# Tuning an antibody Fv against ribosomal protein uS9

The starting design was an antibody Fv seated on a helical patch and neighbouring loops of Thermus thermophilus small ribosomal subunit protein uS9. All structures and binding outcomes here were computed, and none was measured.

Target: MEQYYGTGRRKEAVARVFLRPGNGKVTVNGQDFNEYFQGLVRAVAALEPLRAVDALGHFDAYITVRGGGKSGQIDAIKLGIARALVQYNPDYRAKLKPLGFLTRDARVVERKKYGKHKARRAPQYSKR

Starting design: VH: QITLKESGPTLVKPTQTLTLTCTFSGFPLSKTVGIVSWIRQPPGKALEWLASIYFNDAKYYNPSLKSRLTVTKDTSKNQVVLTMTNMDPVDTATYYCAREVFPQGSYWGQGTLVTVSS VL: DIQMTQSPSSLSTSVGDRVTITCRASQDIGGDLAWYQQKPGKAPKLLIYDASKLQSGVASRFSGSGSGTDFTFTISSLQPEDVATYFCQQDFIYPLTFGQGTKLEIK

The two are predicted to dock like this:
């Protein structure tokens, strides 16, 4: 089974994105994308990474989200899709990174992987 | 340059069906993430949203007009079509198509005045 | 449905003056609010999106602020070409709804 995986985070929202070659079907937590977001106008922005690499209609996306509100989930999905696309084709990084689609608190993620910090806190404790 | 142009009849009789076409130049509909919306403005009045169609064919309609409206797209012709049934003189307005491109911006057609009278 | 209420309905002021227009949503829309300018016989032109973000190619004298239910549009120094009607619009949830407009004139 050909499948590409990416995760995204925004505030409390966590998205797990599974891309498979297909024809543009998108589901979120087992629901159709549009049904899950129930008329929120900006939900379509989550799919912008697919447009940026000319992949609209070439993948099915199976997405699970947890935490946060729908706006945060939209942003989390956007990052997860971008990361899954880079797993599919690493050359897509050159298109996606300048548009900011791969940057979602990378400093926060790196801090949590390697030690305390923060942005928040601390870094000890630097106020930067 | 992205442009939008509305086309269709400028005069319609009461009870007739209005069909308006929005034609896009500059970018193909098949290659964009976005929303195309139809909005009308009666003379001297506020804008009223009618319908929207997404790149993935999801459709949303103004609830007060939903039984009268149909929106479709034809990506091979680079067009979005609005159909509104049972026209009445109160439907006289300038009809606009608009395209929203995330994260920044909307592009509007010049509008077409549709007059409904006997 | 979300009602958008603008204030004032019309405004007459002088070149160089600061102009303030307000828009109130009947329920919380976060920052999902746009401001449009419409000149007679022309299509609306987007000036501000996401409540406070300036659209590309729009003069910096235009600005927006607010979140939740109360939003403000400002022209820092009115110019003669700013004579128009200004509308707010929520783009949070369907159905999309517009304010009734504010007609801005120069004395």
């Amino acid at each position: 089974m050909e499948q590409y995986y990416g995760t995204g985070r925004r505030k409390e929202a966590v998205a797990r994105v599974f891309l498979r070659p297909g024809n543009g079907k998108v589901t979120v937590n087992g629901q159709d994308f549009n049904e899950y977001f129930q008329g929120l106008v900006r939900a379509v922005a989550a799919l912008e990474p697919l447009r940026a690499v000319d992949a609209l209609g070439h993948f099915d996306a199976y997405i699970t989200v947890r935490g946060g509100g729908k706006s945060g989930q939209i942003d989390a999905i956007k990052l997860g899709i971008a990361r899954a696309l880079v797993q599919y084709n690493p050359d897509y990084r050159a298109k996606l990174k300048p548009l900011g689609f791969l940057t979602r608190d990378a400093r926060v993620v790196e801090r949590k992987k390697y030690g305390k910090h923060k942005a928040r806190r601390a870094p000890q404790y630097s106020k930067r | 340059q992205i442009t939008l142009k509305e086309s269709g009849p400028t005069l319609v009789k009461p009870t007739q069906t209005l069909t308006l076409t929005c034609t896009f130049s500059g970018f193909p509909l098949s290659k964009t993430v976005g929303i195309v919306s139809w909005i009308r403005q009666p003379p001297g009045k506020a804008l009223e949203w009618l319908a929207s169609i997404y790149f993935n064919d999801a459709k949303y309609y103004n609830p007060s007009l939903k039984s009268r409206l149909t929106v479709t797209k034809d990506t091979s012709k680079n067009q979005v079509v609005l159909t509104m049934t049972n026209m009445d003189p109160v439907d006289t307005a300038t009809y606009y198509c608009a395209r929203e491109v995330f994260p920044q911006g909307s592009y509007w057609g010049q509008g077409t005045l549709v007059t409904v009278s006997s | 449905d979300i009602q958008m209420t603008q204030s004032p309905s019309s405004l007459s002021t002088s070149v160089g003056d600061r102009v303030t227009i307000t828009c109130r949503a009947s329920q919380d829309i976060g920052g999902d609010l746009a401001w449009y300018q419409q000149k007679p016989g022309k299509a609306p032109k987007l000036l501000i999106y996401d409540a406070s973000k300036l659209q590309s190619g729009v003069a910096s004298r235009f600005s927006g602020s607010g979140s939740g239910t109360d939003f403000t549009f400002t022209i820092s120094s009115l110019q003669p070409e700013d004579v128009a009607t200004y509308f707010c619009q929520q783009d949070f949830i369907y159905p999309l709804t517009f304010g009734q407009g504010t007609k801005l004139e120069i004395k």

Binder residues carry H: or L: for the heavy or light chain, and target residues have no prefix. Numbering is sequential along each chain.

H:Val33, H:Ile35, H:Tyr54, H:Phe55 and H:Phe102 gathered around Val44. In CDR-L3, L:Ile93 lay against Leu40, while L:Phe92 and L:Tyr94 formed backbone-to-backbone hydrogen bonds with Val41 and Gly39, respectively. Each step made one swap in the parent, meaning the best design so far.

## Step 1: H:Ala58Gly

H:Ala58 in CDR-H2 rested against Asn34. With glycine there, the design ranked slightly better and became the parent.

Glycine hardly reached Asn34, but the pose shifted and H:Tyr60 took up packing and hydrogen bonds with that residue, while H:Phe102 left Ala45. Removing the methyl may have let the loop settle in a way that suited the tyrosine.

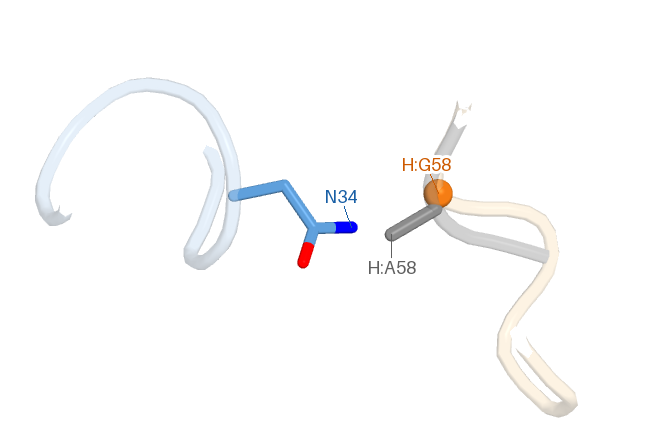
H:Ala58Gly near Asn34, with the old binder overlaid on the new pose, the old side chain gray, the new residue orange and the target blue. Only one of the repeated predictions is pictured each time, with dashes for its possible hydrogen bonds; the text counts only contacts that most of the models share.

## Step 2: H:Gln104Asp

H:Gln104 in CDR-H3 had no lasting contact with the target. Aspartate left computed binding about level, and the parent stayed.

The new side chain found no steady partner either. Contacts changed elsewhere as the pose moved, with no evident net benefit.

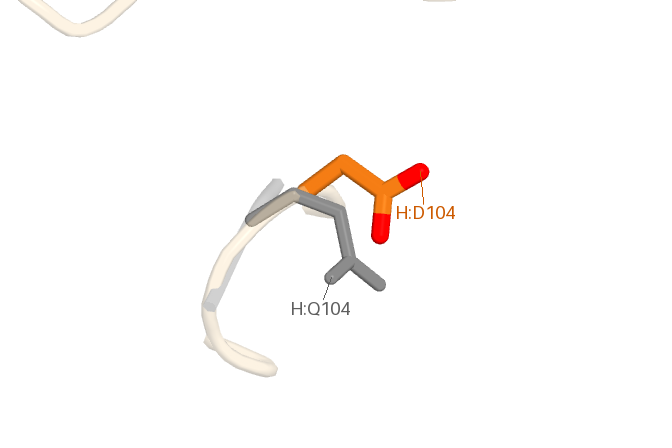
H:Gln104Asp, with the old binder overlaid on the new pose and no target residue near enough to draw.

## Step 3: L:Asp50Leu

L:Asp50 in CDR-L2 formed a salt bridge with Arg42. The leucine variant ranked about the same and was set aside.

Leucine only grazed Arg42, while H:Phe102 gained packing on Arg42 and Ala45. Either that compensated for the lost charge pair, or the bridge was worth little.

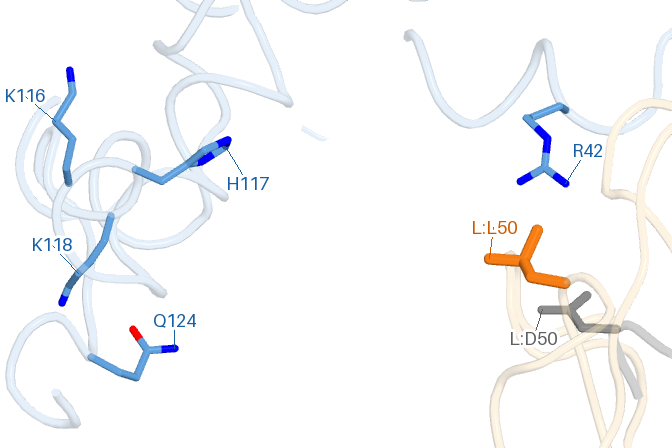
L:Asp50Leu with Arg42, Lys116, His117, Lys118 and Gln124.

## Step 4: H:Phe55Ile

H:Phe55 in CDR-H2 lay against the target's Leu47 and Leu56. Isoleucine was predicted to bind about as well and was not kept.

It held on to target Leu56 alone, and H:Val33 picked up Leu47. The neighbouring loop seemed able to cover what the smaller side chain gave up.

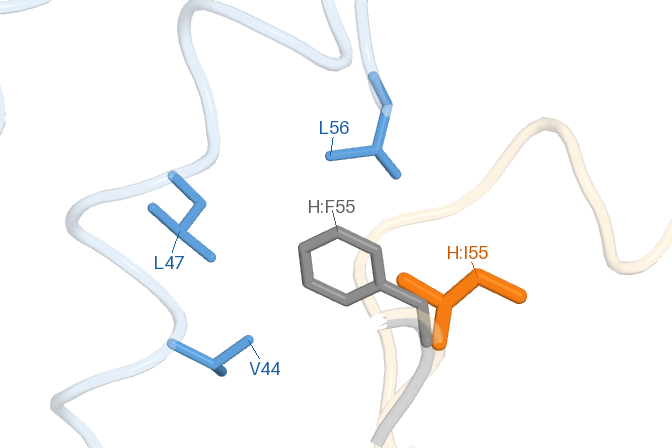
H:Phe55Ile with target Val44, Leu47 and Leu56.

## Step 5: H:Asn56Leu

H:Asn56, also in CDR-H2, only brushed Gly24, Asn34 and Leu47. Computed binding went up with leucine, and this swap was carried forward.

H:Leu56 packed against Leu47, although H:Tyr60 lost its packing on Asn34 in the shifted pose. The likely gain came from replacing a poorly engaged amide with a similarly sized hydrocarbon beside a nonpolar surface.

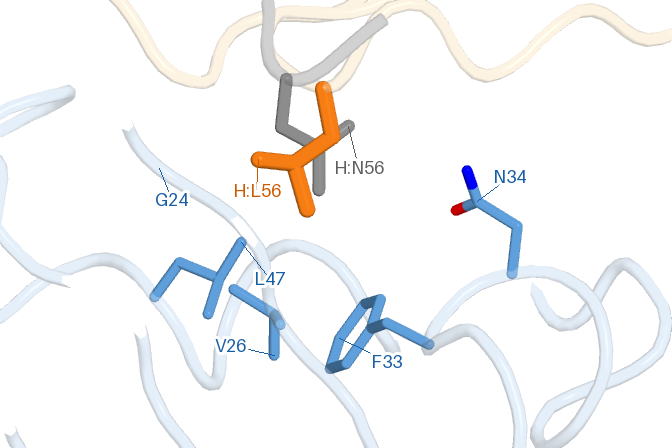
H:Asn56Leu with Gly24, Val26, Phe33, Asn34 and Leu47.

## Step 6: H:Tyr54Phe

H:Tyr54 in CDR-H2 hydrogen-bonded to Asn34 and leaned on both Asn34 and Val44. Removing its hydroxyl made no real difference to the ranking, so tyrosine stayed.

Phenylalanine retained only Val44, while H:Val33 gained Val44 and H:Phe102 gained Ala45. The bond to Asn34 appeared dispensable in this parent.

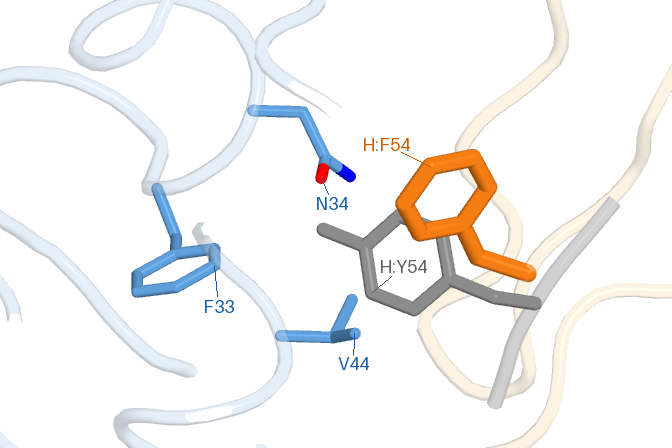
H:Tyr54Phe with Phe33, Asn34 and Val44.

## Step 7: H:Phe55Met

In the current parent, H:Phe55 packed only against target Leu56. Methionine ranked level with it, leaving the parent unchanged.

The flexible chain preserved that contact, suggesting that an aromatic ring was unnecessary. Elsewhere, H:Tyr54 reached Phe33 and Leu47, and H:Val33 replaced H:Phe102 on Val44.

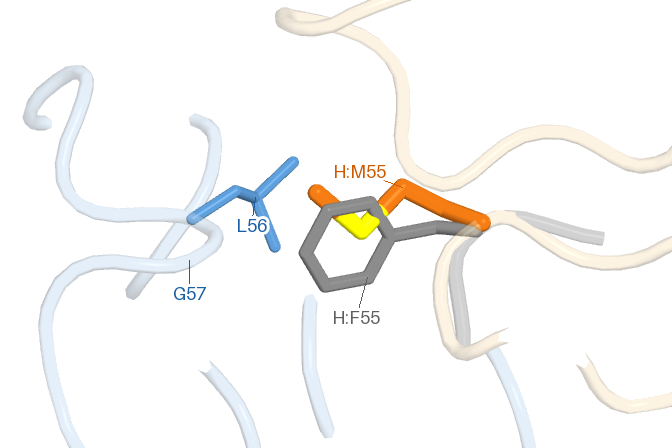
H:Phe55Met with target Leu56 and Gly57.

## Step 8: H:Phe55Leu

Leucine next replaced the same ring beside target Leu56. Computed binding was essentially unchanged, and phenylalanine remained.

Leucine made the same contact. Since isoleucine and methionine had behaved alike, this site probably accepted nonpolar side chains with little regard for shape.

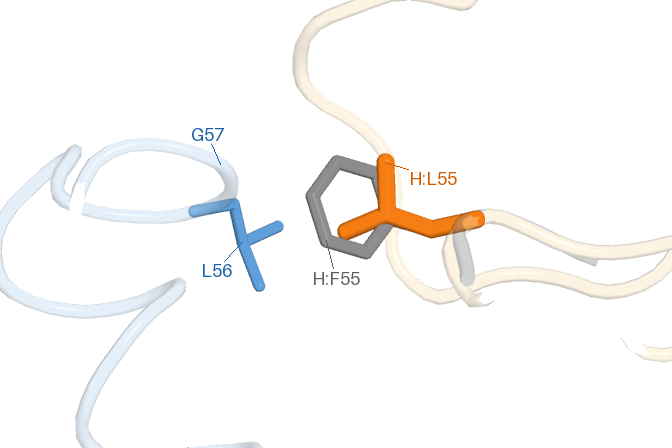
H:Phe55Leu with target Leu56 and Gly57, the old binder overlaid on the new pose.

## Step 9: L:Ile93Phe

L:Ile93 in CDR-L3 sat against Leu40. The phenylalanine version ranked about even with the parent and was not adopted.

The ring covered Gly39 as well as Leu40, but H:Tyr60 lost its contact with Gly39. This may simply have traded one contact for another.

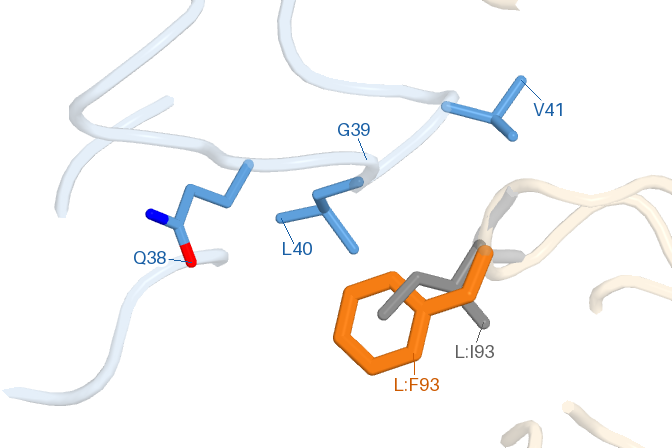
L:Ile93Phe with Gln38, Gly39, Leu40 and Val41.

## Step 10: L:Ile93Trp

The same isoleucine on Leu40 was then swapped for tryptophan. This design was predicted to bind worse and was dropped.

Tryptophan also touched Gly39 and Leu40, while H:Phe102 moved from Val44 to Ala45. The indole may have been too bulky, though the contacts did not clearly explain why it fared worse than phenylalanine.

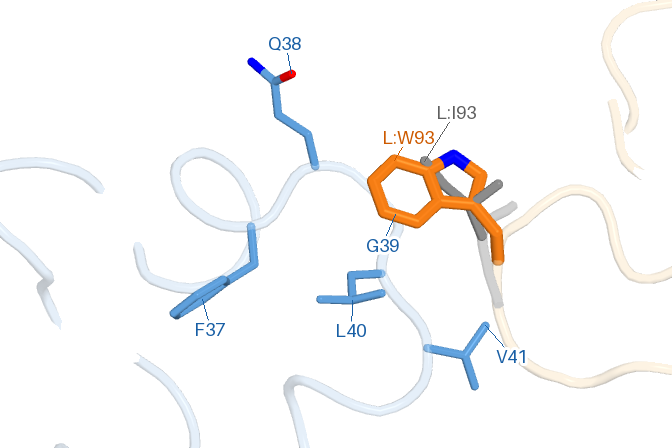
L:Ile93Trp with Phe37, Gln38, Gly39, Leu40 and Val41.

## Step 11: L:Tyr94Trp

L:Tyr94 in CDR-L3 packed against Gly39 and Val41 and shared a backbone hydrogen bond with Gly39. With tryptophan the ranking held steady, and so did the parent.

Tryptophan kept those interactions and reached Lys127. H:Val33 also engaged Tyr125 and Ser126, while H:Tyr60 lost Gly39. The added contacts with the target's C-terminal tail apparently brought no net gain.

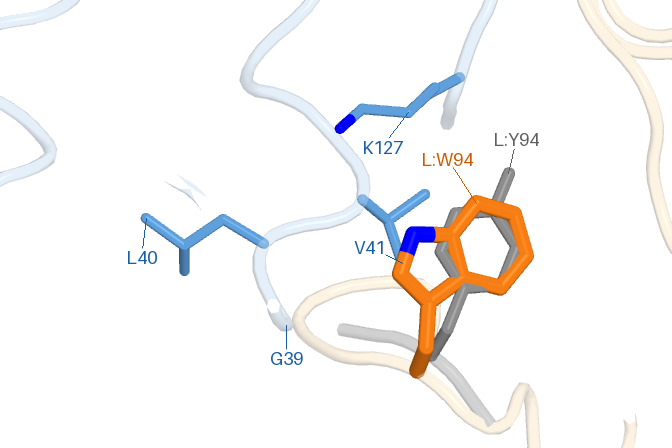
L:Tyr94Trp with Gly39, Leu40, Val41 and Lys127, the old binder overlaid on the new pose.

## Step 12: L:Tyr94Val

Valine then replaced the tyrosine lying on Gly39 and Val41. The design ranked far higher and became the new parent.

Valine kept the backbone bond and packing with Gly39 but released Val41. As the pose shifted, H:Ile35 took up Val41, and H:Tyr54 packed against Gly39 and hydrogen-bonded to its backbone. A large ring here, whether tyrosine or tryptophan, had probably kept the heavy chain from closing on this stretch.

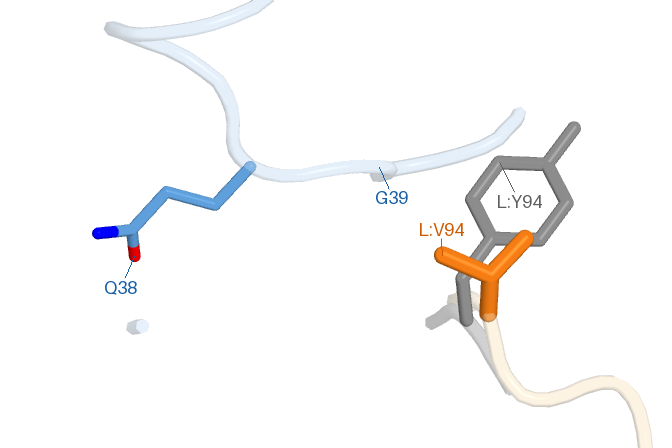
L:Tyr94Val with Gln38 and Gly39, the old binder overlaid on the new pose.

## Step 13: L:Ile93Thr

L:Ile93 now contacted both Gly39 and Leu40. Threonine was predicted to destabilize the complex, so isoleucine stayed.

Threonine hydrogen-bonded to the Gly39 backbone but gave up the packing. H:Tyr54 also lost Val44, and H:Tyr60 moved its hydrogen bond from the backbone of Asn34 to that of Gly39. New polar contacts, including a salt bridge from H:Glu100 to Arg128, seemingly could not repay those losses.

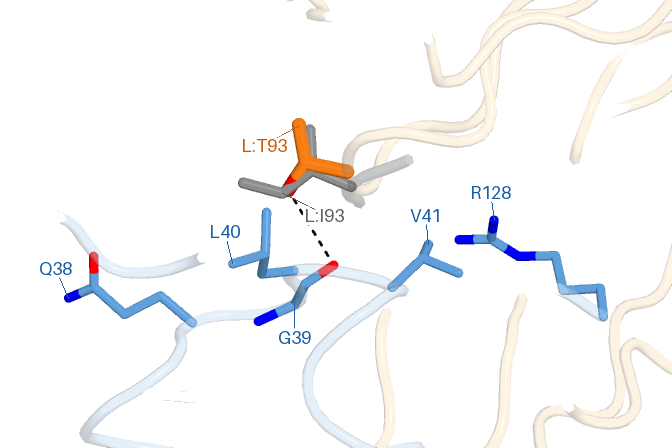
L:Ile93Thr with Gln38, Gly39, Leu40, Val41 and Arg128.

## Step 14: H:Leu56Tyr

H:Leu56 sat among Val26, Phe33 and Leu47, with its backbone hydrogen-bonded to Asn34. Computed binding went down sharply with tyrosine, and the swap was discarded.

The ring touched Phe33, Asn34, Val44 and Leu47, but the Val26 contact and backbone bond disappeared. CDR-H1 gained hydrogen bonds to Arg51, while H:Val33 lost target Leu47 and Leu56. The site likely preferred a medium nonpolar group, with asparagine too polar and tyrosine too large.

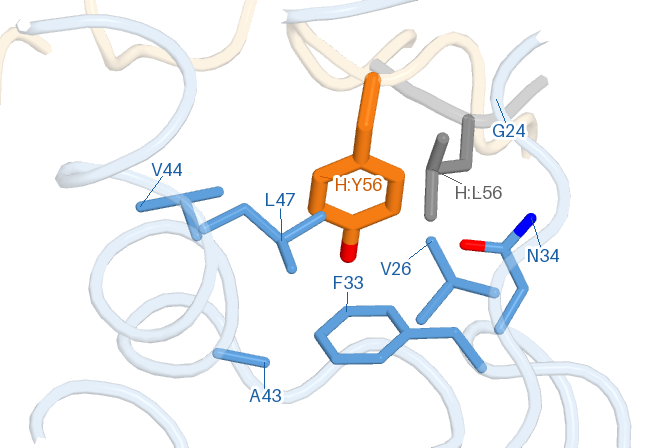
H:Leu56Tyr with nearby residues including Val26, Phe33, Asn34, Val44 and Leu47.

## Step 15: H:Tyr60Asn

H:Tyr60 in CDR-H2 hydrogen-bonded to the Asn34 backbone and rested on Gly39. The asparagine variant ranked far lower, and the parent stood.

Asparagine scarcely reached Gly39 and made no bond to Asn34. H:Tyr54 also lost its hold on Gly39, and H:Leu56 left Val26, although the light chain gained packing on Val41. Tyrosine's length probably let it span the target surface and support its neighbours' contacts.

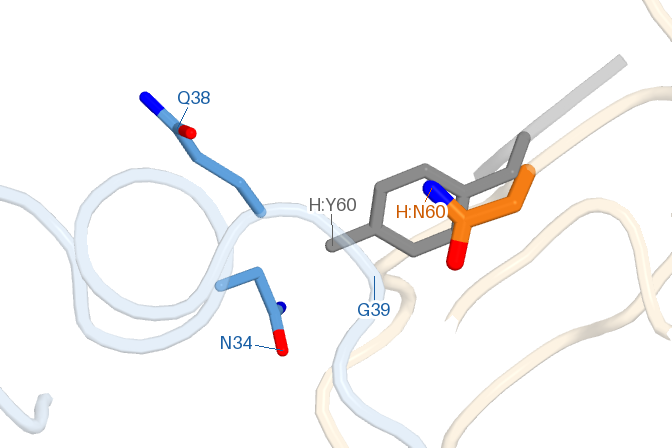
H:Tyr60Asn with Asn34, Gln38 and Gly39.

## The resulting design and what this target wants

The best design came from step 12, combining H:Ala58Gly/H:Asn56Leu/L:Tyr94Val. It was predicted to bind far better than the start, with a confidently modelled interface.

Final design: VH: QITLKESGPTLVKPTQTLTLTCTFSGFPLSKTVGIVSWIRQPPGKALEWLASIYFLDGKYYNPSLKSRLTVTKDTSKNQVVLTMTNMDPVDTATYYCAREVFPQGSYWGQGTLVTVSS VL: DIQMTQSPSSLSTSVGDRVTITCRASQDIGGDLAWYQQKPGKAPKLLIYDASKLQSGVASRFSGSGSGTDFTFTISSLQPEDVATYFCQQDFIVPLTFGQGTKLEIK

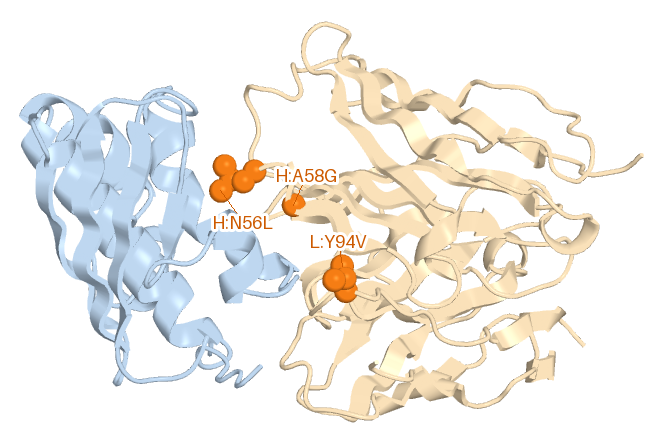
The final complex, with the target pale blue, the binder pale orange and side chains that differ from the start as orange spheres.

The predictions favored nonpolar coverage of the target's Val26, Phe33, Val41, Val44, Leu47 and Leu56, supplied by H:Val33, H:Ile35 and CDR-H2. Leucine was the best residue tried at H:56, whereas H:55 accepted several hydrophobic shapes, and glycine helped slightly at H:58.

Along Gly39 to Val41, the favored arrangement had CDR-L3 backbone hydrogen bonds, a compact valine at L:94 and isoleucine at L:93, where phenylalanine was also tolerated. H:Tyr60 supplied the reach to link Asn34 and Gly39. H:Tyr54 also bonded to Gly39, and its hydroxyl was tested only before that bond appeared.

The predictions disfavored tyrosine at H:56, tryptophan or threonine at L:93, and shortening H:Tyr60 to asparagine. Extra contacts with the C-terminal tail never came with a better ranking, so the modelled preference was for a close fit on the central patch.